# Reading a nanobody interface on mL53, one mutation at a time

The target is mL53 from Saccharomycetales, a protein of the mitochondrial ribosome's large subunit; the sequence shown may be one domain of it. The binder is a nanobody. Residues are numbered sequentially along each chain as shown, not by an antibody scheme.

Target sequence: MITKYFTSAIVRMPPAGHAAKLARVFLAQIPPRQRTDIDVQFKLLNPTETAVPEIKVKFKDGTLLDVDPLTTSTREMVETFDRHSRKLQVEDALKE

Starting nanobody: EVQLVESGGGLVQAGGSLRLSCVASGIITDDNFMAWYRQPPGNERDWVATIMRDFIGYADSVKGRFTVSRDNAKNTLYLQMNSLEPEDTATYYCWDFNLQIWGQGTLVTVSS

Predicted structure:
């Protein structure tokens, strides 16, 4: 997952299930040296809570993208964020 | 089979401090996504604090009073609780997201 262009992320996850696994994988793919560059706010849902899980990313260009953690696969999540990161990577290269 | 064992609970006066420990019977690393929850009497389990690598999160009700930390050499998760209030009275549970297991809980009672 390309995280260079993230400025912030909101992660709201339940303690178990697919959404919990997806949120854990999302956080695990942020390199330790980028932890201070990305404002990550995460909140855990209570075990019996029916509130909606959330993974939302803000990019350096101000773009907000999210995925539905209940239905999105790991591959779909990575591709969704990588598509925008690759766009910004190209734009950076053209500004050189 | 890995187990989590909480300890350090007890009776304390309001304004006091306690340090909870959660010892894993197996190896845990920085990649283990771990959390503290609490269950007040007659209520559901509420999230308290979470740690994964250097990502740390707190419930609003405990920010500035509670500190989560981890010692991987001891396979132990800690919760330092300061400025305790009667509403902090609960059974405190350790949770590991990678292993999908709960500890047995440790009771904290804060008297006014």
């Amino acid at each position: 997952m390309i995280t260079k262009y993230f400025t912030s992320a909101i992660v709201r996850m339940p303690p178990a299930g697919h959404a919990a696994k997806l949120a854990r994988v999302f956080l695990a793919q942020i390199p330790p040296r980028q932890r201070t560059d990305i404002d990550v706010q995460f909140k855990l849902l209570n075990p019996t809570e029916t509130a909606v899980p959330e993974i939302k990313v803000k990019f350096k260009d101000g773009t907000l993208l999210d995925v539905d953690p209940l239905t999105t696969s790991t591959r779909e999540m990575v591709e969704t964020f990588d598509r925008h990161s690759r766009k910004l990577q190209v734009e950076d290269a053209l500004k050189e | 089979e890995v187990q989590l064992v909480e300890s350090g609970g007890g009776l304390v006066q309001a304004g006091g401090s306690l340090r909870l420990s959660c010892v894993a019977s197996g190896i845990i690393t920085d990649d283990n996504f771990m959390a503290w929850y609490r269950q007040p009497p007659g209520n559901e389990r509420d999230w308290v604090a979470t740690i994964m690598r250097d990502f740390i999160g707190y419930a609003d009700s405990v920010k500035g009073r509670f500190t989560v930390s981890r010692d991987n050499a001891k396979n132990t998760l800690y919760l330092q609780m300061n400025s305790l209030e009667p509403e902090d009275t609960a059974t405190y549970y350790c949770w590991d997201f990678n292993l999908q297991i709960w500890g047995q809980g440790t009771l904290v009672t804060v008297s006014s």

Every structure and every ranking here was computed; nothing was measured in a lab, so whether any of these designs binds is unknown.

## The site

The modelled site on mL53 combines a helix face (Ala20, Arg24, Leu27, Ala28), a strand face (Val40, Phe42, Lys43, Leu44) and two loops, one around Pro15 and one around Pro47. Met13 sits near the middle, with Pro32 and Arg35 at one edge. Much of this surface is oily, with arginines among the greasy side chains.

In the starting nanobody, CDR2 covered Leu27, Val40 and Arg35, while CDR3 reached Pro15 and Met13. Phe33 in CDR1 packed on Met13, Arg24 and Phe42. Framework residues, including Tyr37 and Trp47, lined the stretch from Leu44 to Pro47.

## The strand face and the helix

The first step was T50D, in CDR2. The mutant is predicted to bind far more weakly, and the parent sequence stayed as it was. Thr50 had packed on the target's Phe42 and Leu44. With Asp50 the model no longer settled on a trustworthy pose, so no new contacts can be read. A likely reason is that a negative charge gains nothing beside two oily side chains.

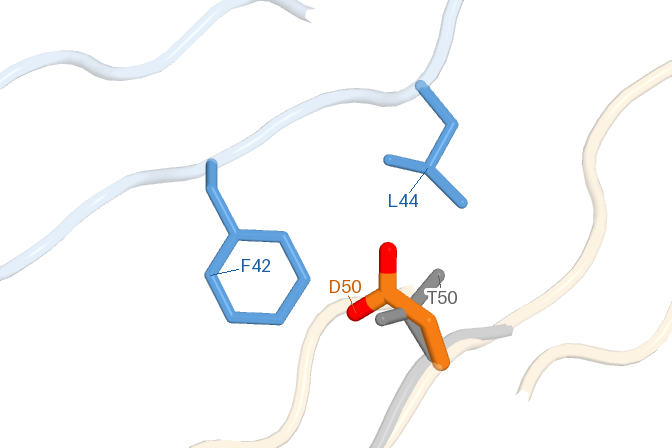
T50D beside the target's Phe42 and Leu44, with the old side chain gray, the new one orange and the target's residues blue, laid onto the earlier pose. Each close-up shows one of several predicted models, with close polar atoms joined by dashes; the discussion ignores those that don't recur across predictions.

Next came F97Y, in CDR3. It ranked about level with the parent sequence and was not carried forward. Phe97 had packed on Met13, Pro15, Ala20 and Leu44. Tyr97 moved toward the helix, touching Ala16, Ala20 and Arg24, and its side chain hydrogen-bonded to the backbone of Lys21. The new polar contact may have roughly paid for the lost oily ones.

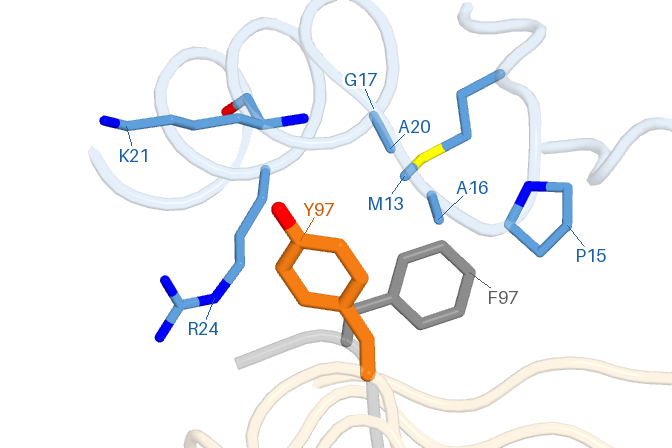
F97Y near the target's Met13, Pro15, Ala20, Lys21 and Arg24.

## The Arg35 edge and the center

The third step was D54I, in CDR2. Predicted binding was stronger, and Ile54 joined the parent sequence. Asp54 had formed a salt bridge with the target's Arg35, which the mutation gave up. Ile54 instead packed on Pro32 as well as Arg35. It seems that an oily side chain suits this edge, where it can lie against the proline and the carbon-rich part of the arginine. Contacts elsewhere shifted too, with some gained in CDR3 and some lost by Phe33, so the gain may not be purely local.

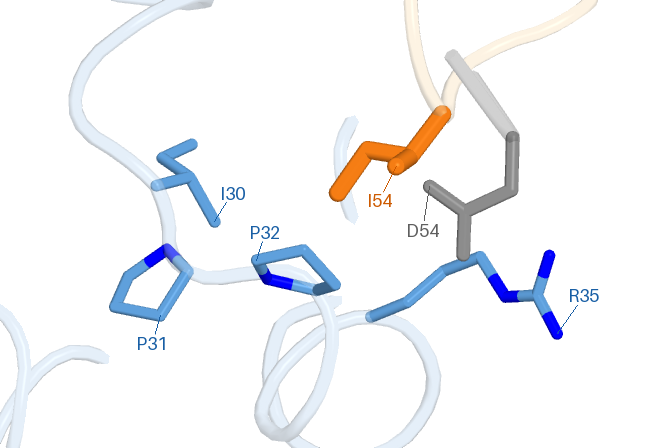
D54I at the edge formed by the target's Pro32 and Arg35.

A paired step followed: A35M in CDR1 with T50P in CDR2. The pair ranked far worse, and neither mutation was kept. Ala35 had only grazed Leu44, while Thr50 packed on Phe42 and Leu44. The model offered no reliable placement for either new residue. Methionine is much bulkier than alanine and proline is rigid, so either could have disturbed the fit; the step cannot say which did.

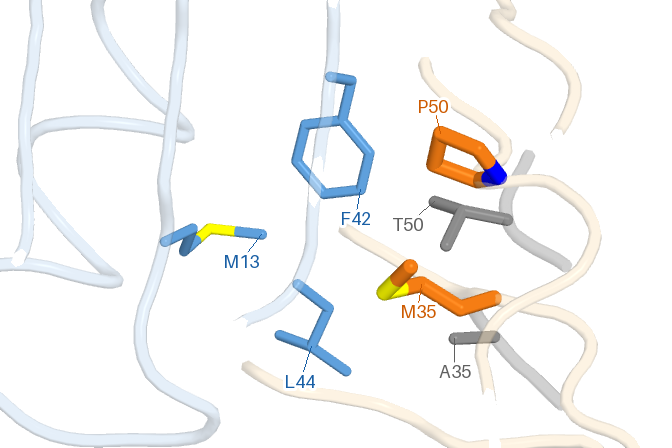
A35M and T50P near the target's Met13, Phe42 and Leu44.

Another pair, W95I and F97G, both in CDR3, came out about even with the parent sequence and was set aside. Trp95 had packed on Pro15 and hydrogen-bonded to its backbone; Ile95 kept only the packing. Phe97 had covered Met13, Pro15, Arg24 and Leu44, and Gly97 hardly met Pro15. Meanwhile the binder's Phe33 picked up Met13, Phe42 and Leu44. That shift may have made up for much of what CDR3 lost.

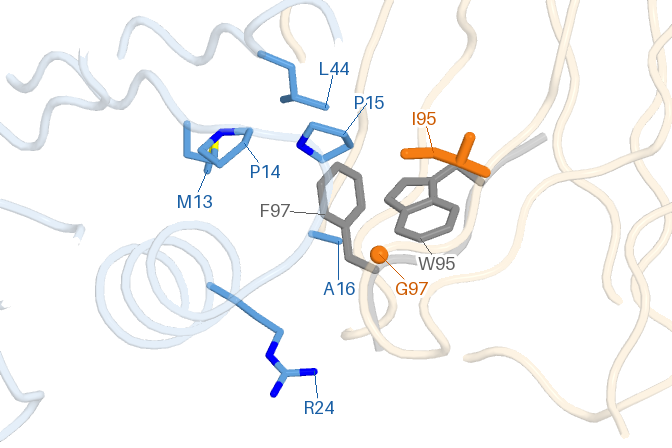
W95I and F97G near the target's Met13, Pro15, Arg24 and Leu44.

## The oily patch and the Pro15 loop

F55R and G57E, two CDR2 mutations, were made together. Their predicted binding was far weaker, and the parent sequence was unchanged. Phe55 had packed on the target's Leu27, Ile30, Val40 and Phe42, with Gly57 just brushing Phe42. No dependable pose emerged for the double mutant. Both changes bring charge to a largely oily patch, a plausible cause, though their effects cannot be separated here.

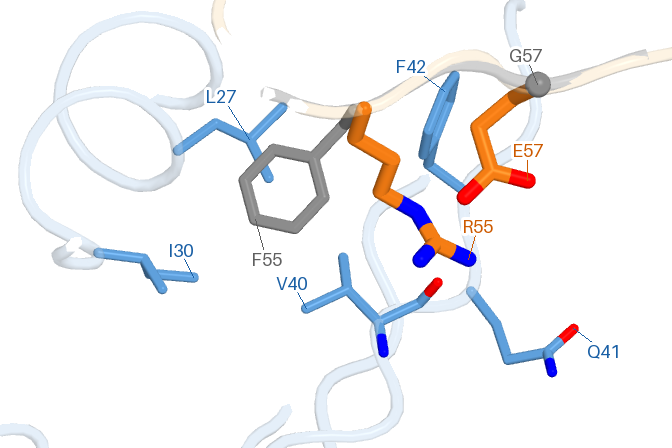
F55R and G57E over the target's Leu27, Ile30, Val40 and Phe42, laid onto the earlier pose.

F55I then changed position 55 alone. It ranked worse and was not adopted. Isoleucine is oily like phenylalanine, but it is smaller and lacks the flat ring, and the model did not place it with confidence against Leu27, Ile30, Val40 and Phe42. Oiliness alone appears not to be enough at this position.

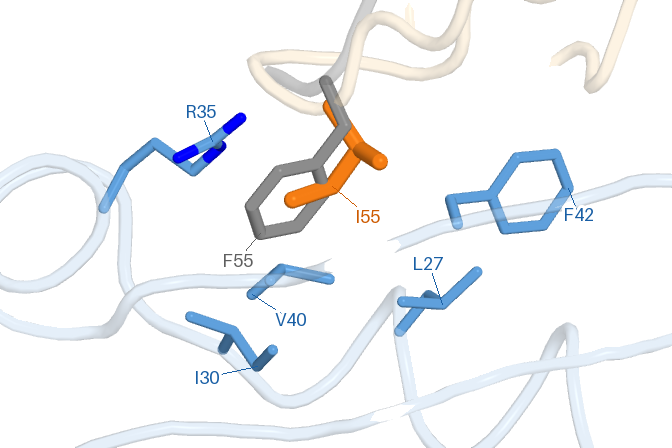
F55I beside the target's Leu27, Ile30, Val40 and Phe42.

Q100A moved attention to the far end of CDR3. The mutant is predicted to bind more weakly, so Gln100 stayed. Its side chain had hydrogen-bonded to the backbone of the target's Pro15 and packed on Ala16. Ala100 held no steady contact with mL53, although the binder's Glu44 gained packing on Thr48. Alanine is probably too short, and has no polar group in its side chain to replace the lost bond.

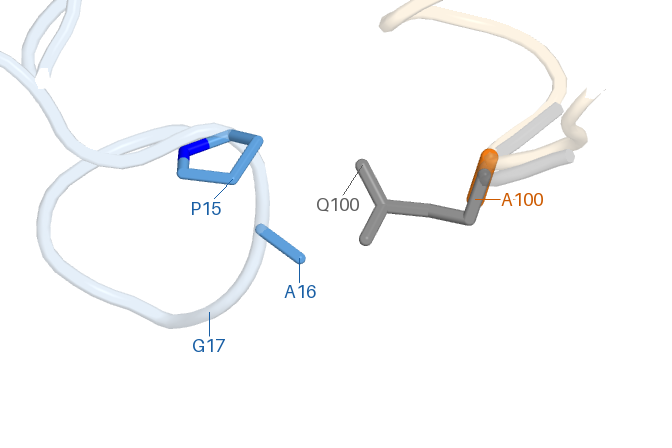
Q100A at the loop formed by the target's Pro15, Ala16 and Gly17.

Back in CDR2, F55E ranked far worse and was dropped. Phe55's packing on Leu27, Ile30, Val40 and Phe42 gave way to an uncertain pose. Glutamate is charged and has no ring, which probably makes it a poor substitute among these oily residues, even with Arg35 nearby.

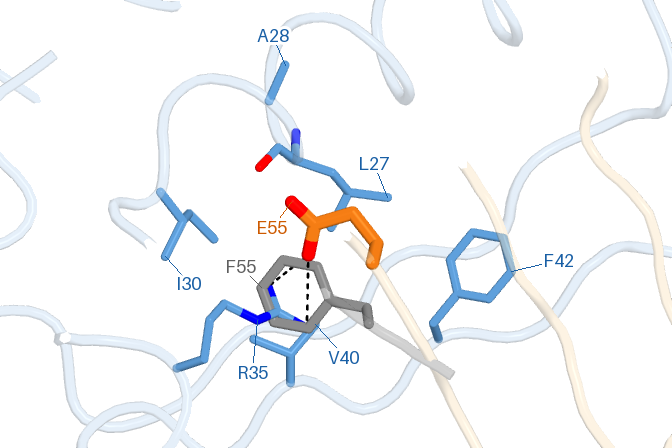
F55E beside the target's Leu27, Ile30, Arg35, Val40 and Phe42.

G57F, also in CDR2, ranked better than the parent sequence and was carried forward. Gly57 has no side chain and had merely grazed Phe42. Phe57 packed on Leu27, Val40 and Phe42. Some neighbors adjusted: Thr50 let go of Leu44 and Phe55 let go of Phe42, while Tyr37 gained Leu44. The likeliest explanation is that a large aromatic ring covers oily surface that glycine left open.

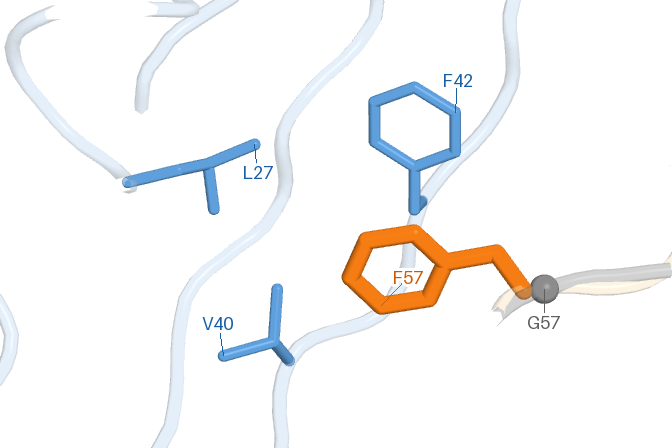
G57F over the target's Leu27, Val40 and Phe42.

## Between CDR2 and CDR3

The next step paired F57E in CDR2 with F97L in CDR3. It fell far behind the parent sequence, and both mutations were discarded. Glu57 kept its packing on Phe42 but lost Leu27 and Val40. Leu97 exchanged Met13, Pro15 and Leu44 for Ala20 and Arg24. A charge placed in the oily patch may well have hurt, but the share owed to F97L is unknown.

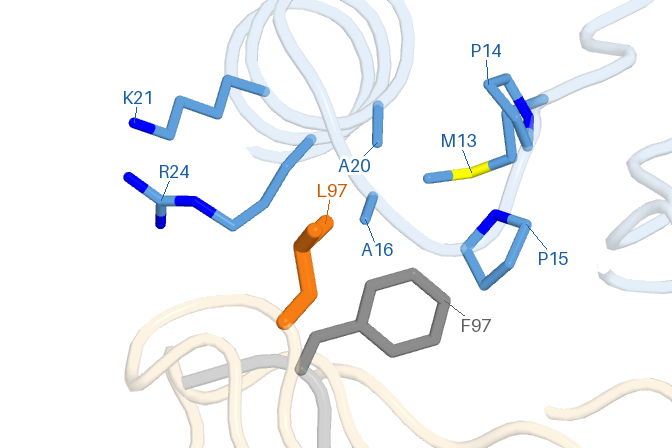
F97L, one of the two mutations in this step, near the target's Met13, Pro15, Ala20 and Arg24.

N98Q, in CDR3, left the ranking essentially where it was, and Asn98 was retained. Both the asparagine and the glutamine made only light contact with the target's Arg24. The two side chains carry the same polar group and differ by a little length, which fits the flat result.

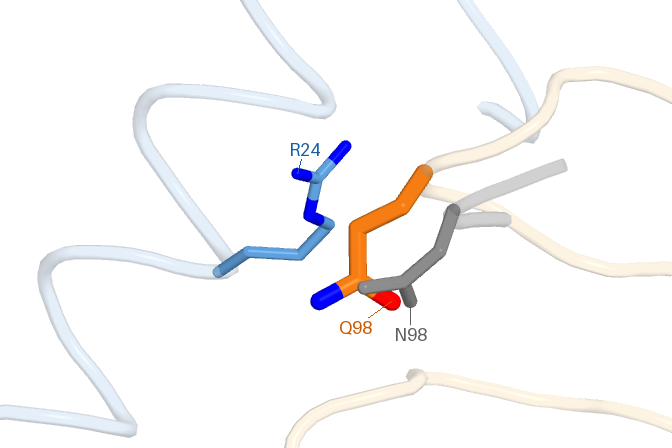
N98Q beside the target's Arg24.

M52V in CDR2 and W95F in CDR3 were introduced together. Predicted binding was weaker, and the parent sequence stood. Met52 had packed on Leu27 and Ala28; Val52 reached only Leu27. Trp95 had packed on Pro15, which Phe95 scarcely met. Both replacements are smaller than the originals, so lost coverage is a reasonable guess, with the blame undivided.

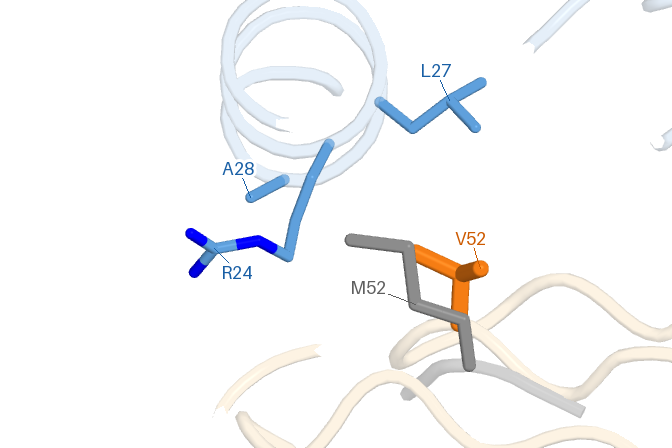
M52V, one of the two mutations in this step, near the target's Leu27 and Ala28.

## The edge and the loop together

F55W in CDR2 came with Q100E in CDR3. This pair ranked far better, and both mutations entered the parent sequence. Trp55 kept Phe55's packing on Leu27, Ile30, Arg35 and Val40, and its side chain added a hydrogen bond to the backbone of Leu27. Glu100, by contrast, had only light contact with Ala16 and Gly17, where Gln100 had packed on Ala16. The contacts make Trp55 the more visible improvement, but no step separated the two.

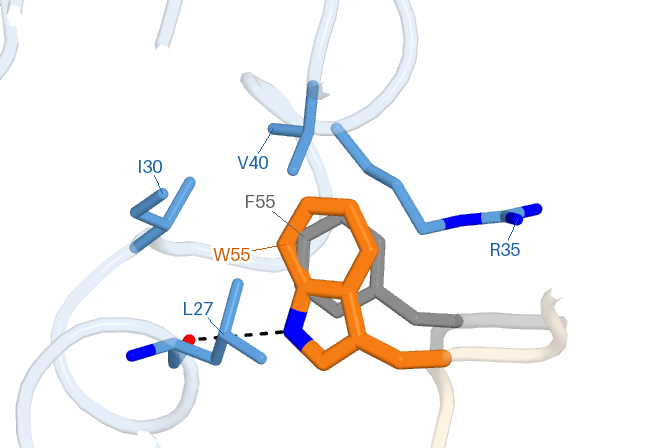
F55W, one of the two mutations in this step, beside the target's Leu27, Ile30, Arg35 and Val40.

I54D and E100K then changed the same two regions. The double mutant ranked worse and was left behind. Asp54 restored the salt bridge with the target's Arg35 but lost the packing on Pro32. Lys100 found no lasting contact at the Pro15 loop. The result agrees with the earlier preference for isoleucine at 54, although E100K may have contributed.

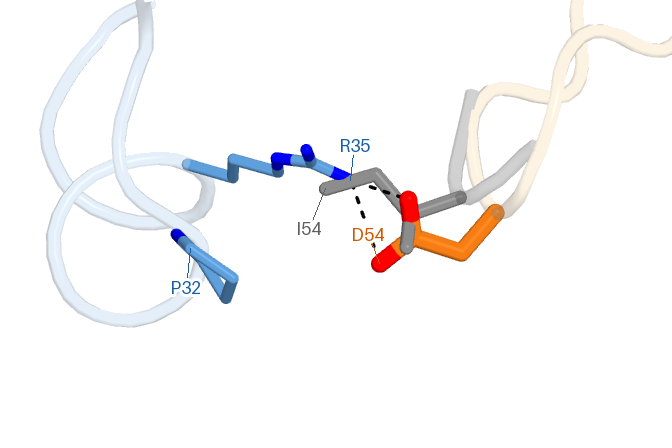
I54D, one of the two mutations in this step, beside the target's Pro32 and Arg35.

I54T was combined with W95Y. Together they are predicted to bind far more weakly, and neither was kept. Thr54 hydrogen-bonded to Arg35 through both its backbone and its side chain, but no longer packed on Pro32. Tyr95 kept Trp95's contacts with Pro15, and Asn98 lost a hydrogen bond to Arg24. Threonine is less oily than isoleucine, which may matter here, yet the contacts do not account for so large a drop.

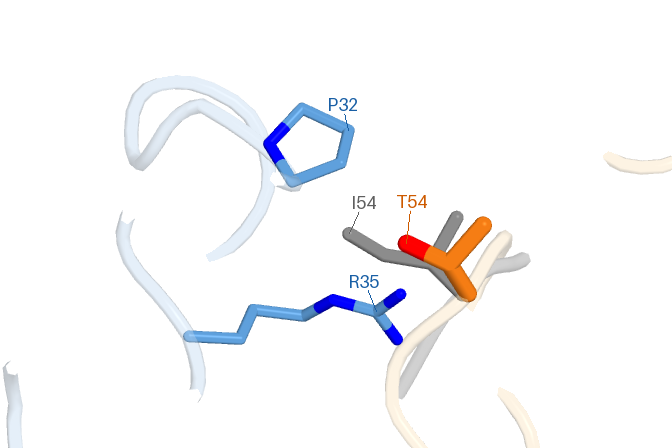
I54T, one of the two mutations in this step, beside the target's Pro32 and Arg35.

F57V and W95K formed another CDR2 and CDR3 pair. It ranked far worse, leaving the parent sequence in place. Phe57 had packed on Leu27, Val40 and Phe42, and Trp95 had both packed on Pro15 and hydrogen-bonded to its backbone. Neither replacement was placed reliably. Each swaps an aromatic ring for something without one, a likely handicap, but their effects remain tangled.

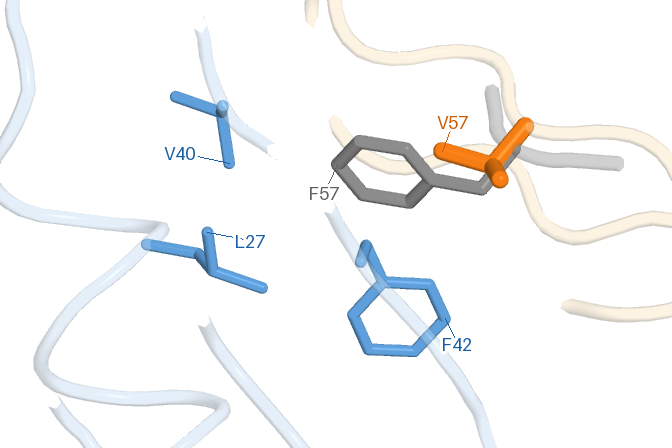
F57V, one of the two mutations in this step, over the target's Leu27, Val40 and Phe42.

## Around Met13 and Arg24

F97Y returned, now in a much-changed parent sequence. This time it ranked far worse and was rejected. Tyr97 still packed on Met13 and Leu44 and gained Arg24, but it lost Pro15, and Asn98 lost its hydrogen bond to Arg24. Those modest changes do not explain the size of the fall. The same mutation had been neutral in the starting nanobody, so its effect depends on its surroundings.

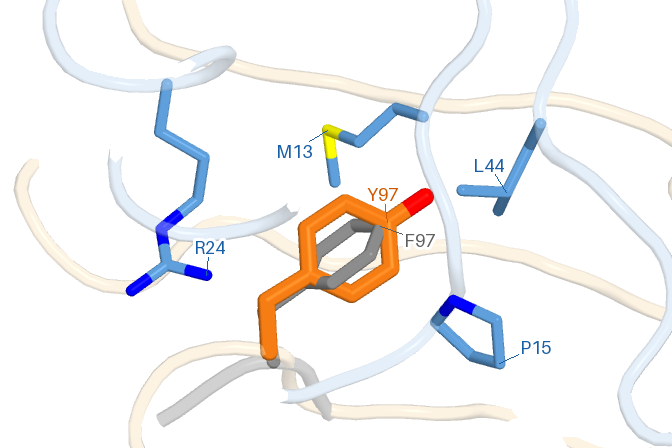
F97Y near the target's Met13, Pro15, Arg24 and Leu44.

F33M in CDR1 was joined by F97V in CDR3. The pair ranked better, and both mutations were carried forward. Phe33 had only skimmed Arg24, whereas Met33 packed on Met13 and Arg24. Val97 gave up Met13, Pro15 and Leu44 and packed on Arg24 alone. Met52 also shifted, away from Met13 and Phe42 and onto Arg24, Leu27 and Ala28. One possible reading is that a smaller residue at 97 left room for Met33, but neither mutation was seen alone.

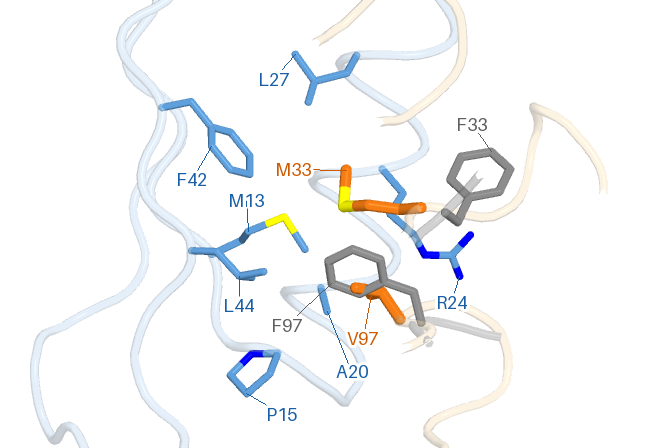
F33M and F97V near the target's Met13, Arg24, Leu27 and Leu44.

## The best design

That last parent sequence is the overall best, predicted to bind far more tightly than the starting nanobody. It carries F33M, D54I, F55W, G57F, F97V and Q100E.

Best nanobody: EVQLVESGGGLVQAGGSLRLSCVASGIITDDNMMAWYRQPPGNERDWVATIMRIWIFYADSVKGRFTVSRDNAKNTLYLQMNSLEPEDTATYYCWDVNLEIWGQGTLVTVSS

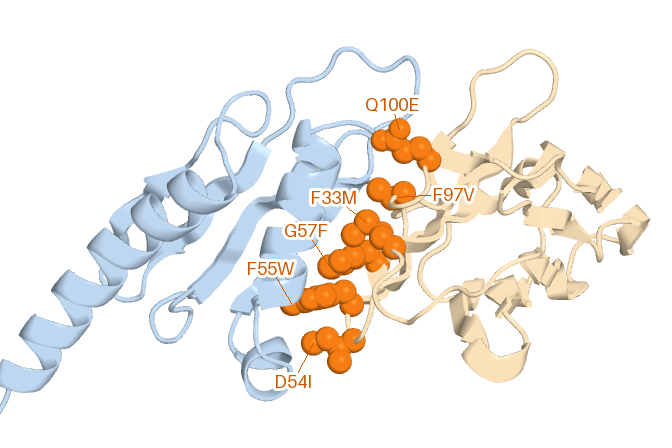
The whole modelled complex, with mL53 in pale blue, the nanobody in pale orange and the side chains that differ from the start as orange spheres.

## What this target wants from a binder

The predictions favor a broad, oily CDR2. Position 55 calls for a large aromatic side chain over Leu27, Ile30 and Val40: isoleucine and glutamate each ranked worse alone, and tryptophan appeared in a much-improved pair. Position 57 favors phenylalanine over glycine; glutamate and valine there appeared only in pairs that fell far behind.

At position 54, isoleucine against Pro32 and Arg35 outranked aspartate despite the lost salt bridge. An arginine in the site is therefore not always best met with an acid. Position 50 is best left as threonine, since aspartate alone was strongly disfavored.

In CDR3, Trp95 looks worth keeping at Pro15, though every change there came with another mutation. Position 100 needs more than alanine; glutamate is promising but was never isolated, and lysine appeared in a losing pair. Positions 33 and 97 are best considered together, because the effect of a change at 97 varied with the background.

The framework contacts from Leu44 to Pro47 persisted largely intact but were never mutated, so their importance remains open. Above all, the predictions advise against putting charge into the patch formed by Leu27, Val40 and Phe42, or shrinking the aromatic side chains that cover it.